# Mutating a nanobody against a GST N-terminal domain protein

The starting design was a 121-residue nanobody (VHH) with no settled position on its target, a GST N-terminal domain-containing protein from Saprolegniaceae. The target sequence may be just one domain of that protein.

Target: MTFPTLKLTYFDMTGRAELVRLALHAGGIPFEDERLTREQFGAVKPTLPFKQVPTLTVDGVVMAQSHAMARYAGRLSGLYPTEALEAFRVDELLAASDDTLAKLMPSFREQDPAKPAHA

Starting nanobody: QVQLVETGGGLVQPGGSLRLSCAASGFTFHLSGMGWARQVPGKGLEWVSYIYRSGYAFYQDSVKGRFTISRDNAKSTVYLQMNSLKPEDTAVYYCATPKTYTSTSRESYSWGQGTQVTVSS

This is the structural model for those sequences.
Amino acid sequence: MTFPTLKLTYFDMTGRAELVRLALHAGGIPFEDERLTREQFGAVKPTLPFKQVPTLTVDGVVMAQSHAMARYAGRLSGLYPTEALEAFRVDELLAASDDTLAKLMPSFREQDPAKPAHA
Amino acid sequence: QVQLVETGGGLVQPGGSLRLSCAASGFTFHLSGMGWARQVPGKGLEWVSYIYRSGYAFYQDSVKGRFTISRDNAKSTVYLQMNSLKPEDTAVYYCATPKTYTSTSRESYSWGQGTQVTVSS
């Protein structure tokens, strides 16, 4: 591979992918923003690490879990700190963003059976 | 307006070294990633290396261990140190920085004018 490629795969919606899109954008990291139709998702679902989206394909390797993707983007850009307490504060905000989304969109969570299992 | 100016190309014998520089202006350099690509004669444009804002770097397999990308944020400059040069490294080398983040196509980058590197005995 001559250049590391990043491809974020999700539906044509904000949802769980928006955190990752924002992290990549704030980090100044180019990525392919792949937006699947429901039919396209059904076709690729069996090959995915957790049979869920979003995924981040890193140089051809499909990776999962939106918080892990956001932290990876942060490490590439220097936005994710190396000092233990500062890193803890970032992890706290990531966890809080899930809590906030769950409170603001309870019907969305109930209607999304593919919701990823993460902290 | 984004401007990228490459320097440091030239003629060198196999096994030699060159250091390319890319002076950048017109954007917030320390917030952007920077890359080097090369146009090999008779071939398409190919990526050589990319450095993220943190200093984390990637290299194409054919140059790993021989080339080193680096950046100096105070000077808004990215470098490519090229050691153990081979004839197949002969190309026009271009510096690049992203202008959009929704694609990795050639059009999603701003490009310099290029600098010729020729490796020949």

Every structure and change in binding described here was computed, and none was measured. Residues are numbered sequentially along each chain, without an antibody numbering scheme, and belong to the nanobody unless assigned to the target. Each design was made from the incumbent, the best design so far, and compared with it.

## T104V

T104V exchanged a hydroxyl for a methyl group in CDR3. With the starting design unplaced, T104 had no dependable contacts. The design ranked about level with the start, which remained the incumbent. It too lacked a reliable pose, so the comparison said little about this position.

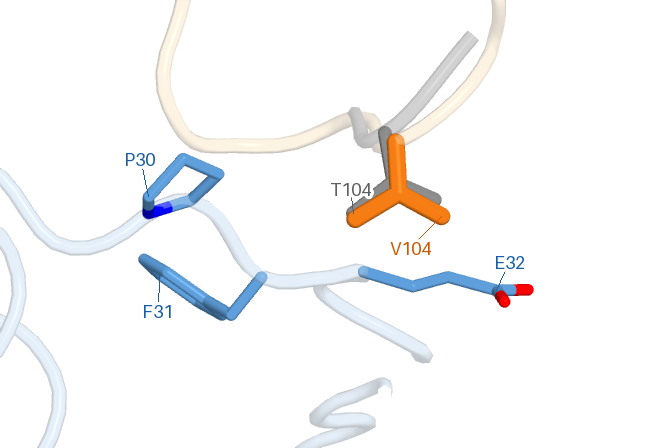
T104V near target P30, F31 and E32, with the old side chain in gray, the new one in orange and target residues in blue. Only one of the repeated predictions is pictured each time, with dashes for its possible hydrogen bonds; a bond that most other predictions lack is treated as absent in the text.

## G33F

In CDR1, G33F put an aromatic ring where there had been no side chain and no established contact. This design ranked far higher and became the incumbent.

A defined pose emerged, with F33 against target P4 and P30. Proline rings offer good nonpolar surfaces for an aromatic group, so F33 probably supplied a missing anchor. Around it, CDR2 reached the target's helical L76 and S77, while CDR3 lay along target G28 to E32.

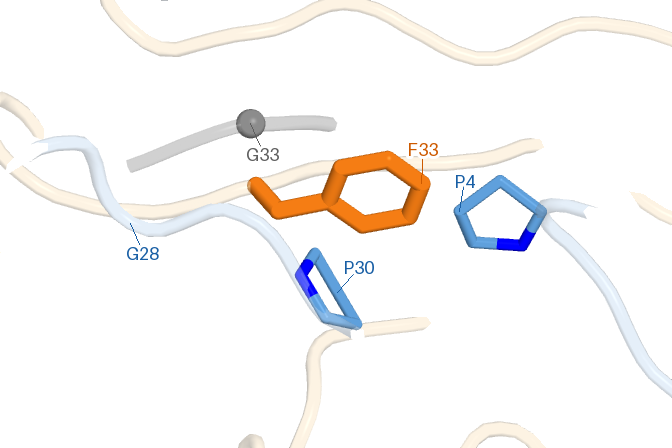
G33F with target P4, G28 and P30.

## Y56R

Y56, in CDR2, rested on target L76. Replacing it with arginine left the ranking essentially unchanged, and the incumbent stayed. R56 also lay against that leucine, suggesting that arginine's hydrocarbon stem could stand in for the ring.

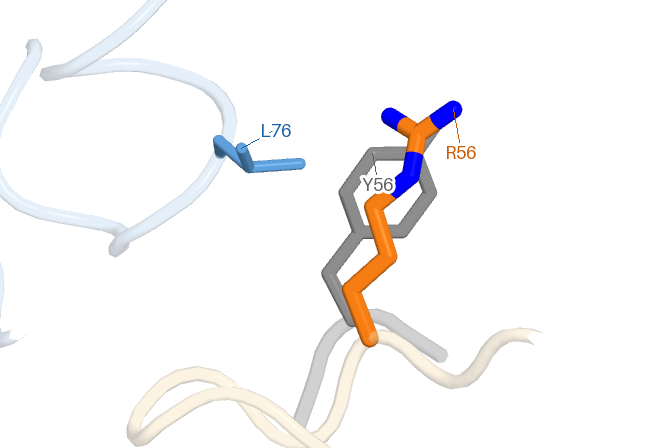
Y56R beside target L76.

## Y52L and Y101F

Two tyrosines changed together. Y52 in CDR2 touched target I29 and L76. Y101 in CDR3 covered target G28, I29 and P30 and formed a backbone-to-backbone hydrogen bond with target F31.

The design ranked far lower, and the model could no longer place it with confidence. Leucine may have been too small to span the gap between target I29 and L76. Phenylalanine retained the ring and backbone of Y101, making it the milder change, but its effect could not be separated.

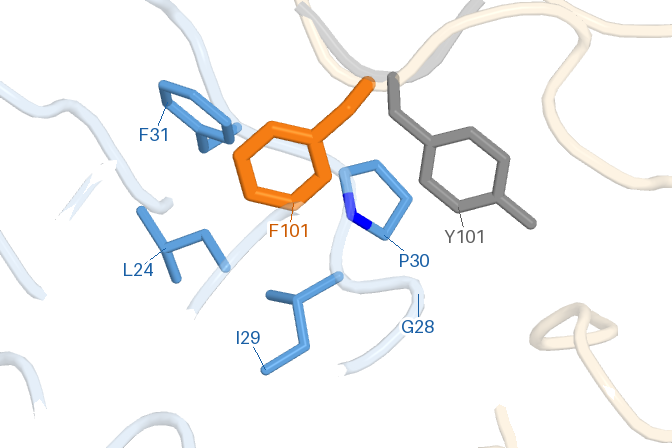
Y101F laid onto the earlier pose, with target L24 and G28 to F31.

## Y52N and F58Y

Y52N put a small amide in place of the ring touching target I29 and L76. F58Y added a hydroxyl to another CDR2 ring that contacted target L76. Together they ranked far below the incumbent and gave no reliable pose. Both added polarity around a hydrophobic patch, a plausible cost, though either could have been responsible.

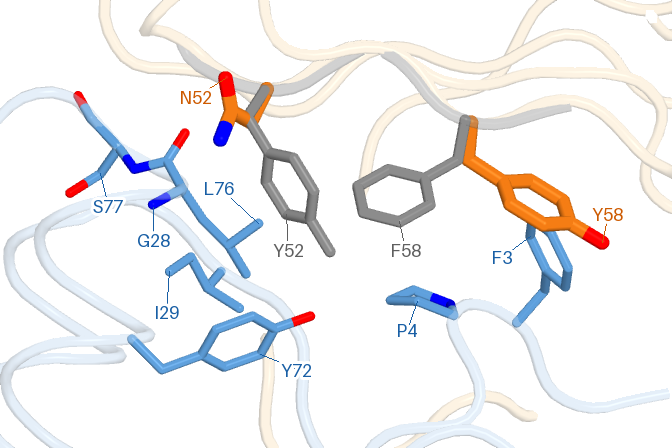
Y52N and F58Y laid onto the earlier pose, with target residues including I29, Y72 and L76.

## S54G and Y109F

Each mutation removed a hydroxyl. S54 in CDR2 hydrogen-bonded to the backbone of target L76 and touched target S77, while Y109 in CDR3 hydrogen-bonded to the backbone of target F3.

This design ranked lower. G54 made a backbone-to-backbone hydrogen bond with target L76, and F109 settled against target P30. These contacts apparently did not compensate for the side-chain hydrogen bonds that were lost.

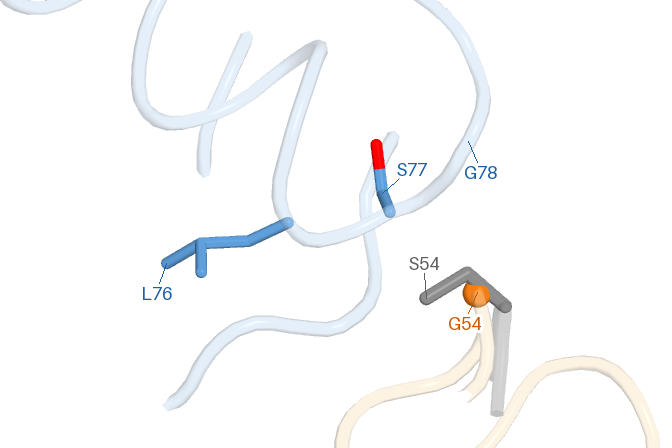
S54G beside target L76, S77 and G78.

## F33N and F58W

F33N replaced the ring on target P4 and P30 with an amide, and F58W enlarged the ring on target L76. The ranking fell far below the incumbent's, and the pose became uncertain. Like glycine, asparagine probably could not cover the prolines, although the tryptophan may have contributed.

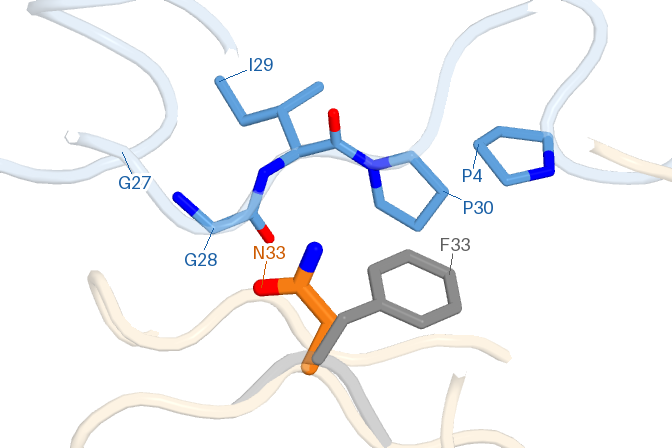
F33N laid onto the earlier pose, with target P4 and G27 to P30.

## Y50N and Y52E

In CDR2, Y50 lay against target F3 and P4, and Y52 against target I29 and L76. Changing them to asparagine and glutamate gave a design that ranked far lower, with no dependable placement. Shorter polar groups would cover these nonpolar residues poorly, and burying a carboxylate is costly. Every substitution of Y52 had accompanied a large drop, though always alongside another mutation.

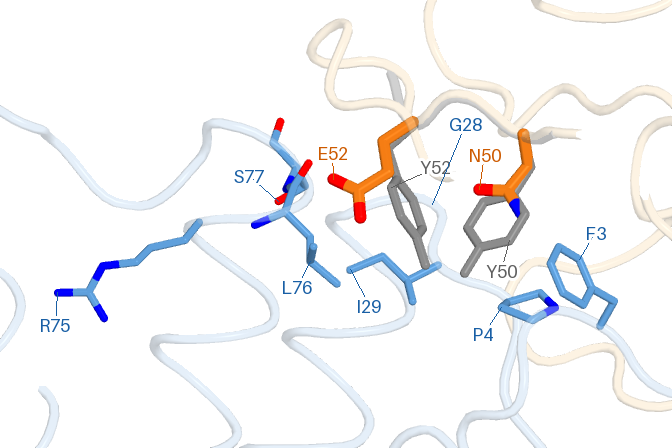
Y50N and Y52E laid onto the earlier pose, with target residues including F3, P4, I29 and L76.

## T104P

In the incumbent, T104 touched target F3, P4, P30 and F31, and hydrogen-bonded to target E32 through both backbone and side chain. Proline here ranked far lower, leaving the complex poorly defined. It has neither a hydroxyl nor a backbone NH, and it restricts the loop's shape. In this background, those changes may have unseated CDR3.

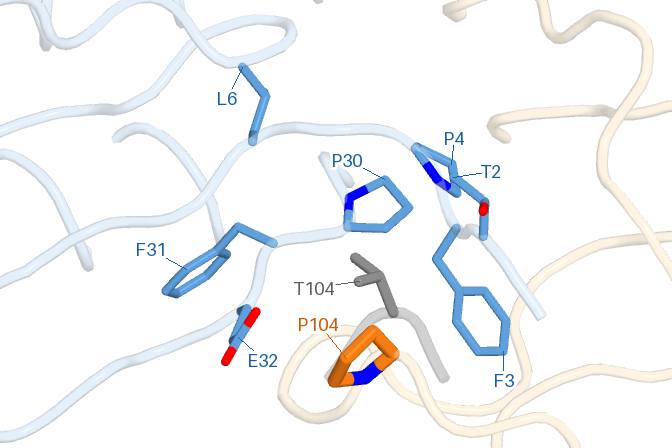
T104P with target residues including F3, P30, F31 and E32.

## F33V and Y109M

F33V shortened the side chain on target P4 and P30, while Y109M removed the tyrosine bonded to the backbone of target F3. The pair ranked far lower.

V33 touched target F3 and P30, M109 touched target F3, and Y56 gained contact with target R75. However, T102 left target F31, and T104 lost its hydrogen bonds to target E32. Nonpolar character alone seemed insufficient at these positions, perhaps because one or both rings helped hold CDR3 in place.

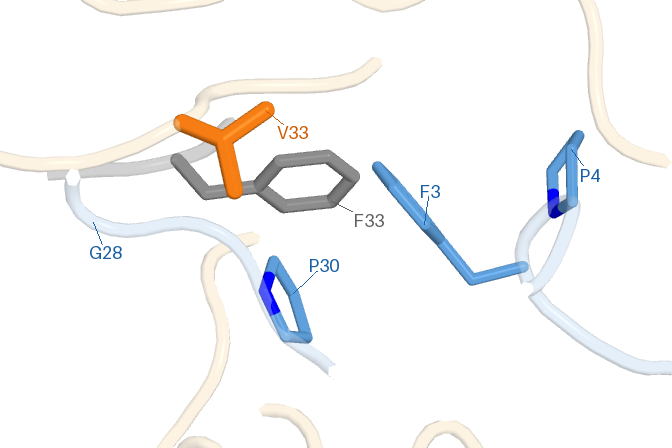
F33V with target F3, P4, G28 and P30.

## F58W and T104L

F58W enlarged the ring on target L76. T104L replaced the threonine that bonded to target E32 and touched target F3, P4, P30 and F31. The result ranked below the incumbent.

W58 no longer lay on target L76 and only grazed target D59. L104 contacted target P30, F31 and E32 without the hydrogen bonds, and Y50 lost target F3. The added bulk probably disturbed the fit, though neither mutation could be singled out.

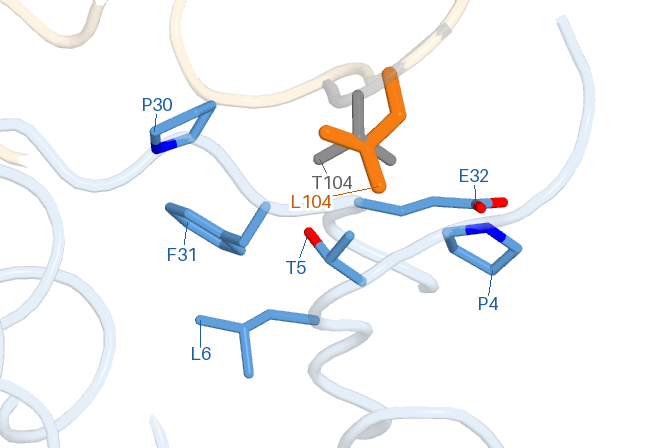
T104L with the old binder laid onto the new pose, among target P4 to L6 and P30 to E32.

## S32G and T104P

S32, in CDR1, had no consistent target contact. It became glycine, while proline again replaced the T104 bonded to target E32. This combination ranked higher and became the incumbent.

G32 brushed target G27 and G28, and P104 rested on target F31 and E32. CDR2 adjusted too. S54 gave up target S77 but gained contact with target L76, a backbone-to-backbone bond to it, and a hydrogen bond to the backbone of target R75. R53 lost target G27 and its bond to the backbone of target A26.

T104P alone had ranked far lower on the same parent, so S32G made the difference in the presence of proline. Glycine's small size or flexibility may have let the loops settle differently. S32G was never tried alone, so whether the proline itself helped remained unknown.

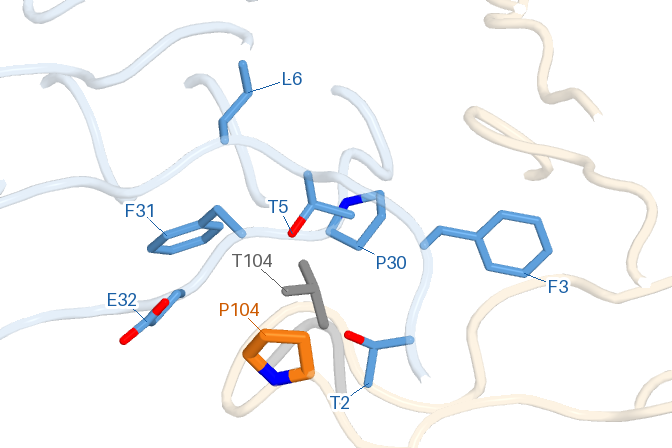
T104P with target residues including T5, L6, F31 and E32.

## P104D and R106L

Within CDR3, P104 lay on target F31 and E32, while R106 only skimmed target M1 and T2. With aspartate and leucine in their places, the design ranked far lower.

The pose shifted, leaving D104 faintly touching target F3, and L106 faintly touching target M1 and F3. F33 and Y50 both lost target F3, and S54 lost its bond to target R75. Repulsion between the aspartate and target E32 is one possible cause, though losing the arginine could also have mattered.

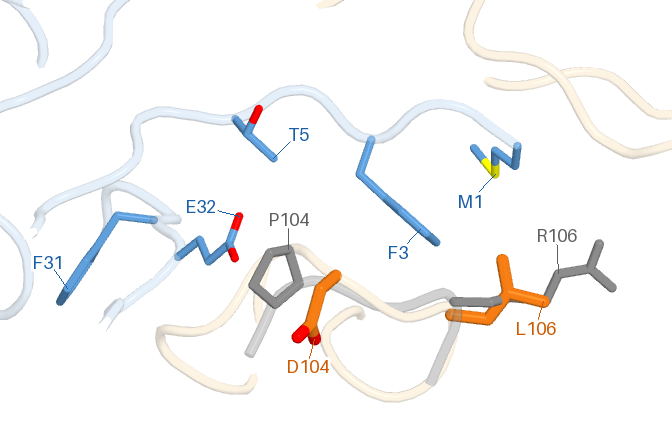
P104D and R106L with target M1, F3, T5, F31 and E32.

## R106P

This mutation changed only R106, with its light contact to target M1 and T2. The design ranked far lower and could not be placed reliably. Such marginal contacts hardly explain the drop. The arginine may have supported the shape of CDR3, or proline may have distorted it.

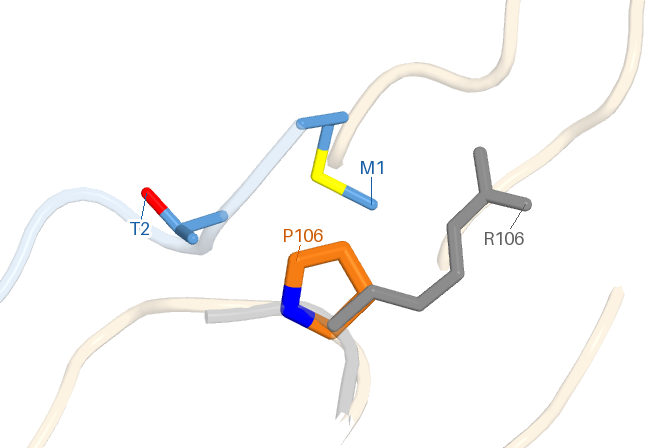
R106P laid onto the earlier pose, with target M1 and T2.

## R53D

R53 in CDR2 leaned on target S77. Aspartate, shorter and oppositely charged, ranked far lower and left no clear pose. No salt bridge had been evident, so the cause was uncertain. Helix ends with exposed backbone carbonyls tend to favor positive groups, which may apply near target S77.

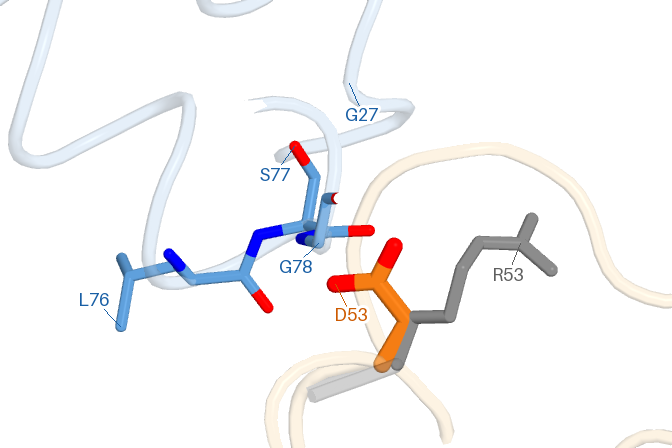
R53D laid onto the earlier pose, with target G27, L76, S77 and G78.

## T28P

T28, in CDR1, made no steady contact with the target. The proline variant ranked far below the incumbent, without a trustworthy pose. Contacts offered no explanation, but a constrained backbone may have altered the loop carrying F33.

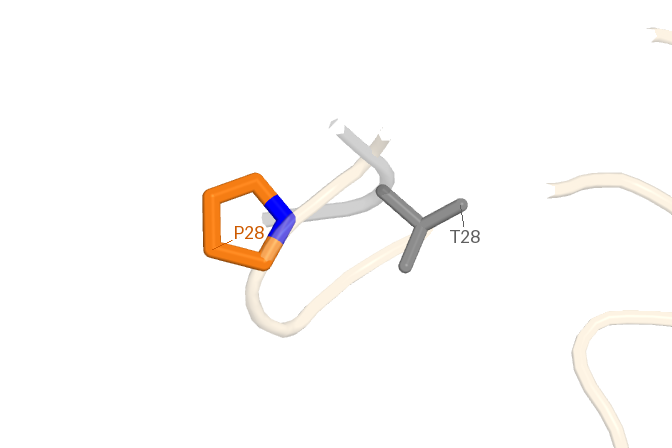
T28P laid onto the earlier pose, with no target residue close enough to draw.

## Y50W and T102M

Both mutations added bulk. Y50 touched target F3 and P4 and, in this incumbent, hydrogen-bonded to the backbone of target P4. T102 in CDR3 touched target F31. The design ranked far lower, and its placement was unresolved. Crowding at either site, or loss of the tyrosine's hydrogen bond, could account for this.

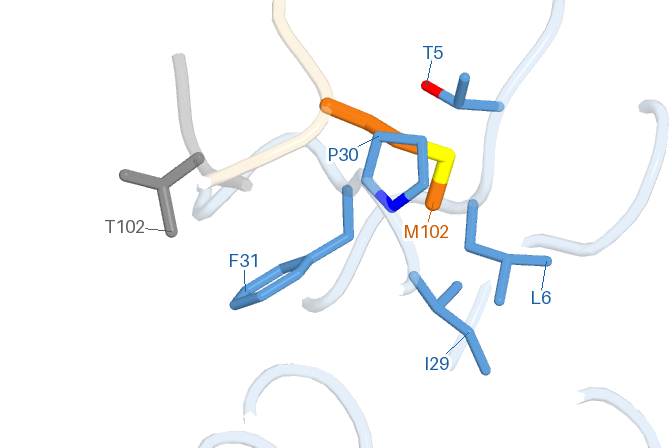
T102M laid onto the earlier pose, with target T5, L6 and I29 to F31.

## What the predictions favor against this target

The best design carried S32G, G33F and T104P. It ranked far higher than the start, and its predicted interface was moderately confident.

Final nanobody: QVQLVETGGGLVQPGGSLRLSCAASGFTFHLGFMGWARQVPGKGLEWVSYIYRSGYAFYQDSVKGRFTISRDNAKSTVYLQMNSLKPEDTAVYYCATPKTYTSPSRESYSWGQGTQVTVSS

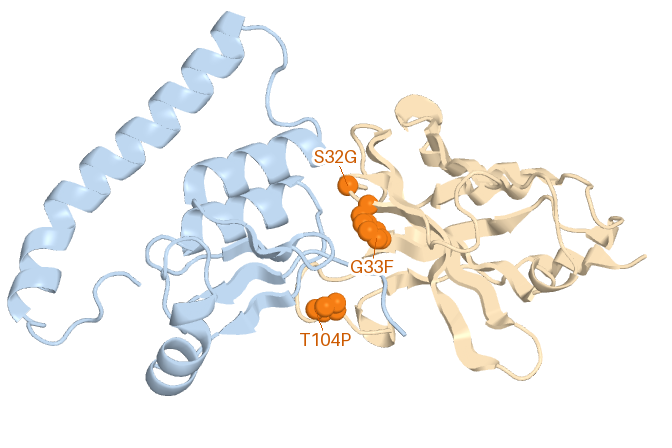
The final complex, with the target in pale blue, the nanobody in pale orange and side chains that differ from the start as orange spheres.

The predictions favor aromatic cover for the target's N-terminus and its loop around P30. F33, the clearest single gain, ended up between target F3 and P30. Y50, A96, Y109 and framework W47 and W111 also surrounded target F3, with framework L45 on target M1. In CDR3, P98 and Y101 met target P30, Y101 bonded to the backbone of target F31, and the compact T102 and P104 lay against that residue.

Around target L76, the predictions favor tyrosine at nanobody position 52, arginine at 53 and a serine at 54 that can bond to the target backbone. Position 56 accepted tyrosine or arginine, while designs that changed F58 all ranked lower.

The changes to avoid were small or polar replacements for the central rings, extra bulk at 50, 58, 102 or 104, and acidic residues at 52, 53 or 104, although much of this evidence came from paired mutations. Proline was disfavored at 28 and 106 despite their minimal contact with the target. At 104, it was favored only together with glycine at 32.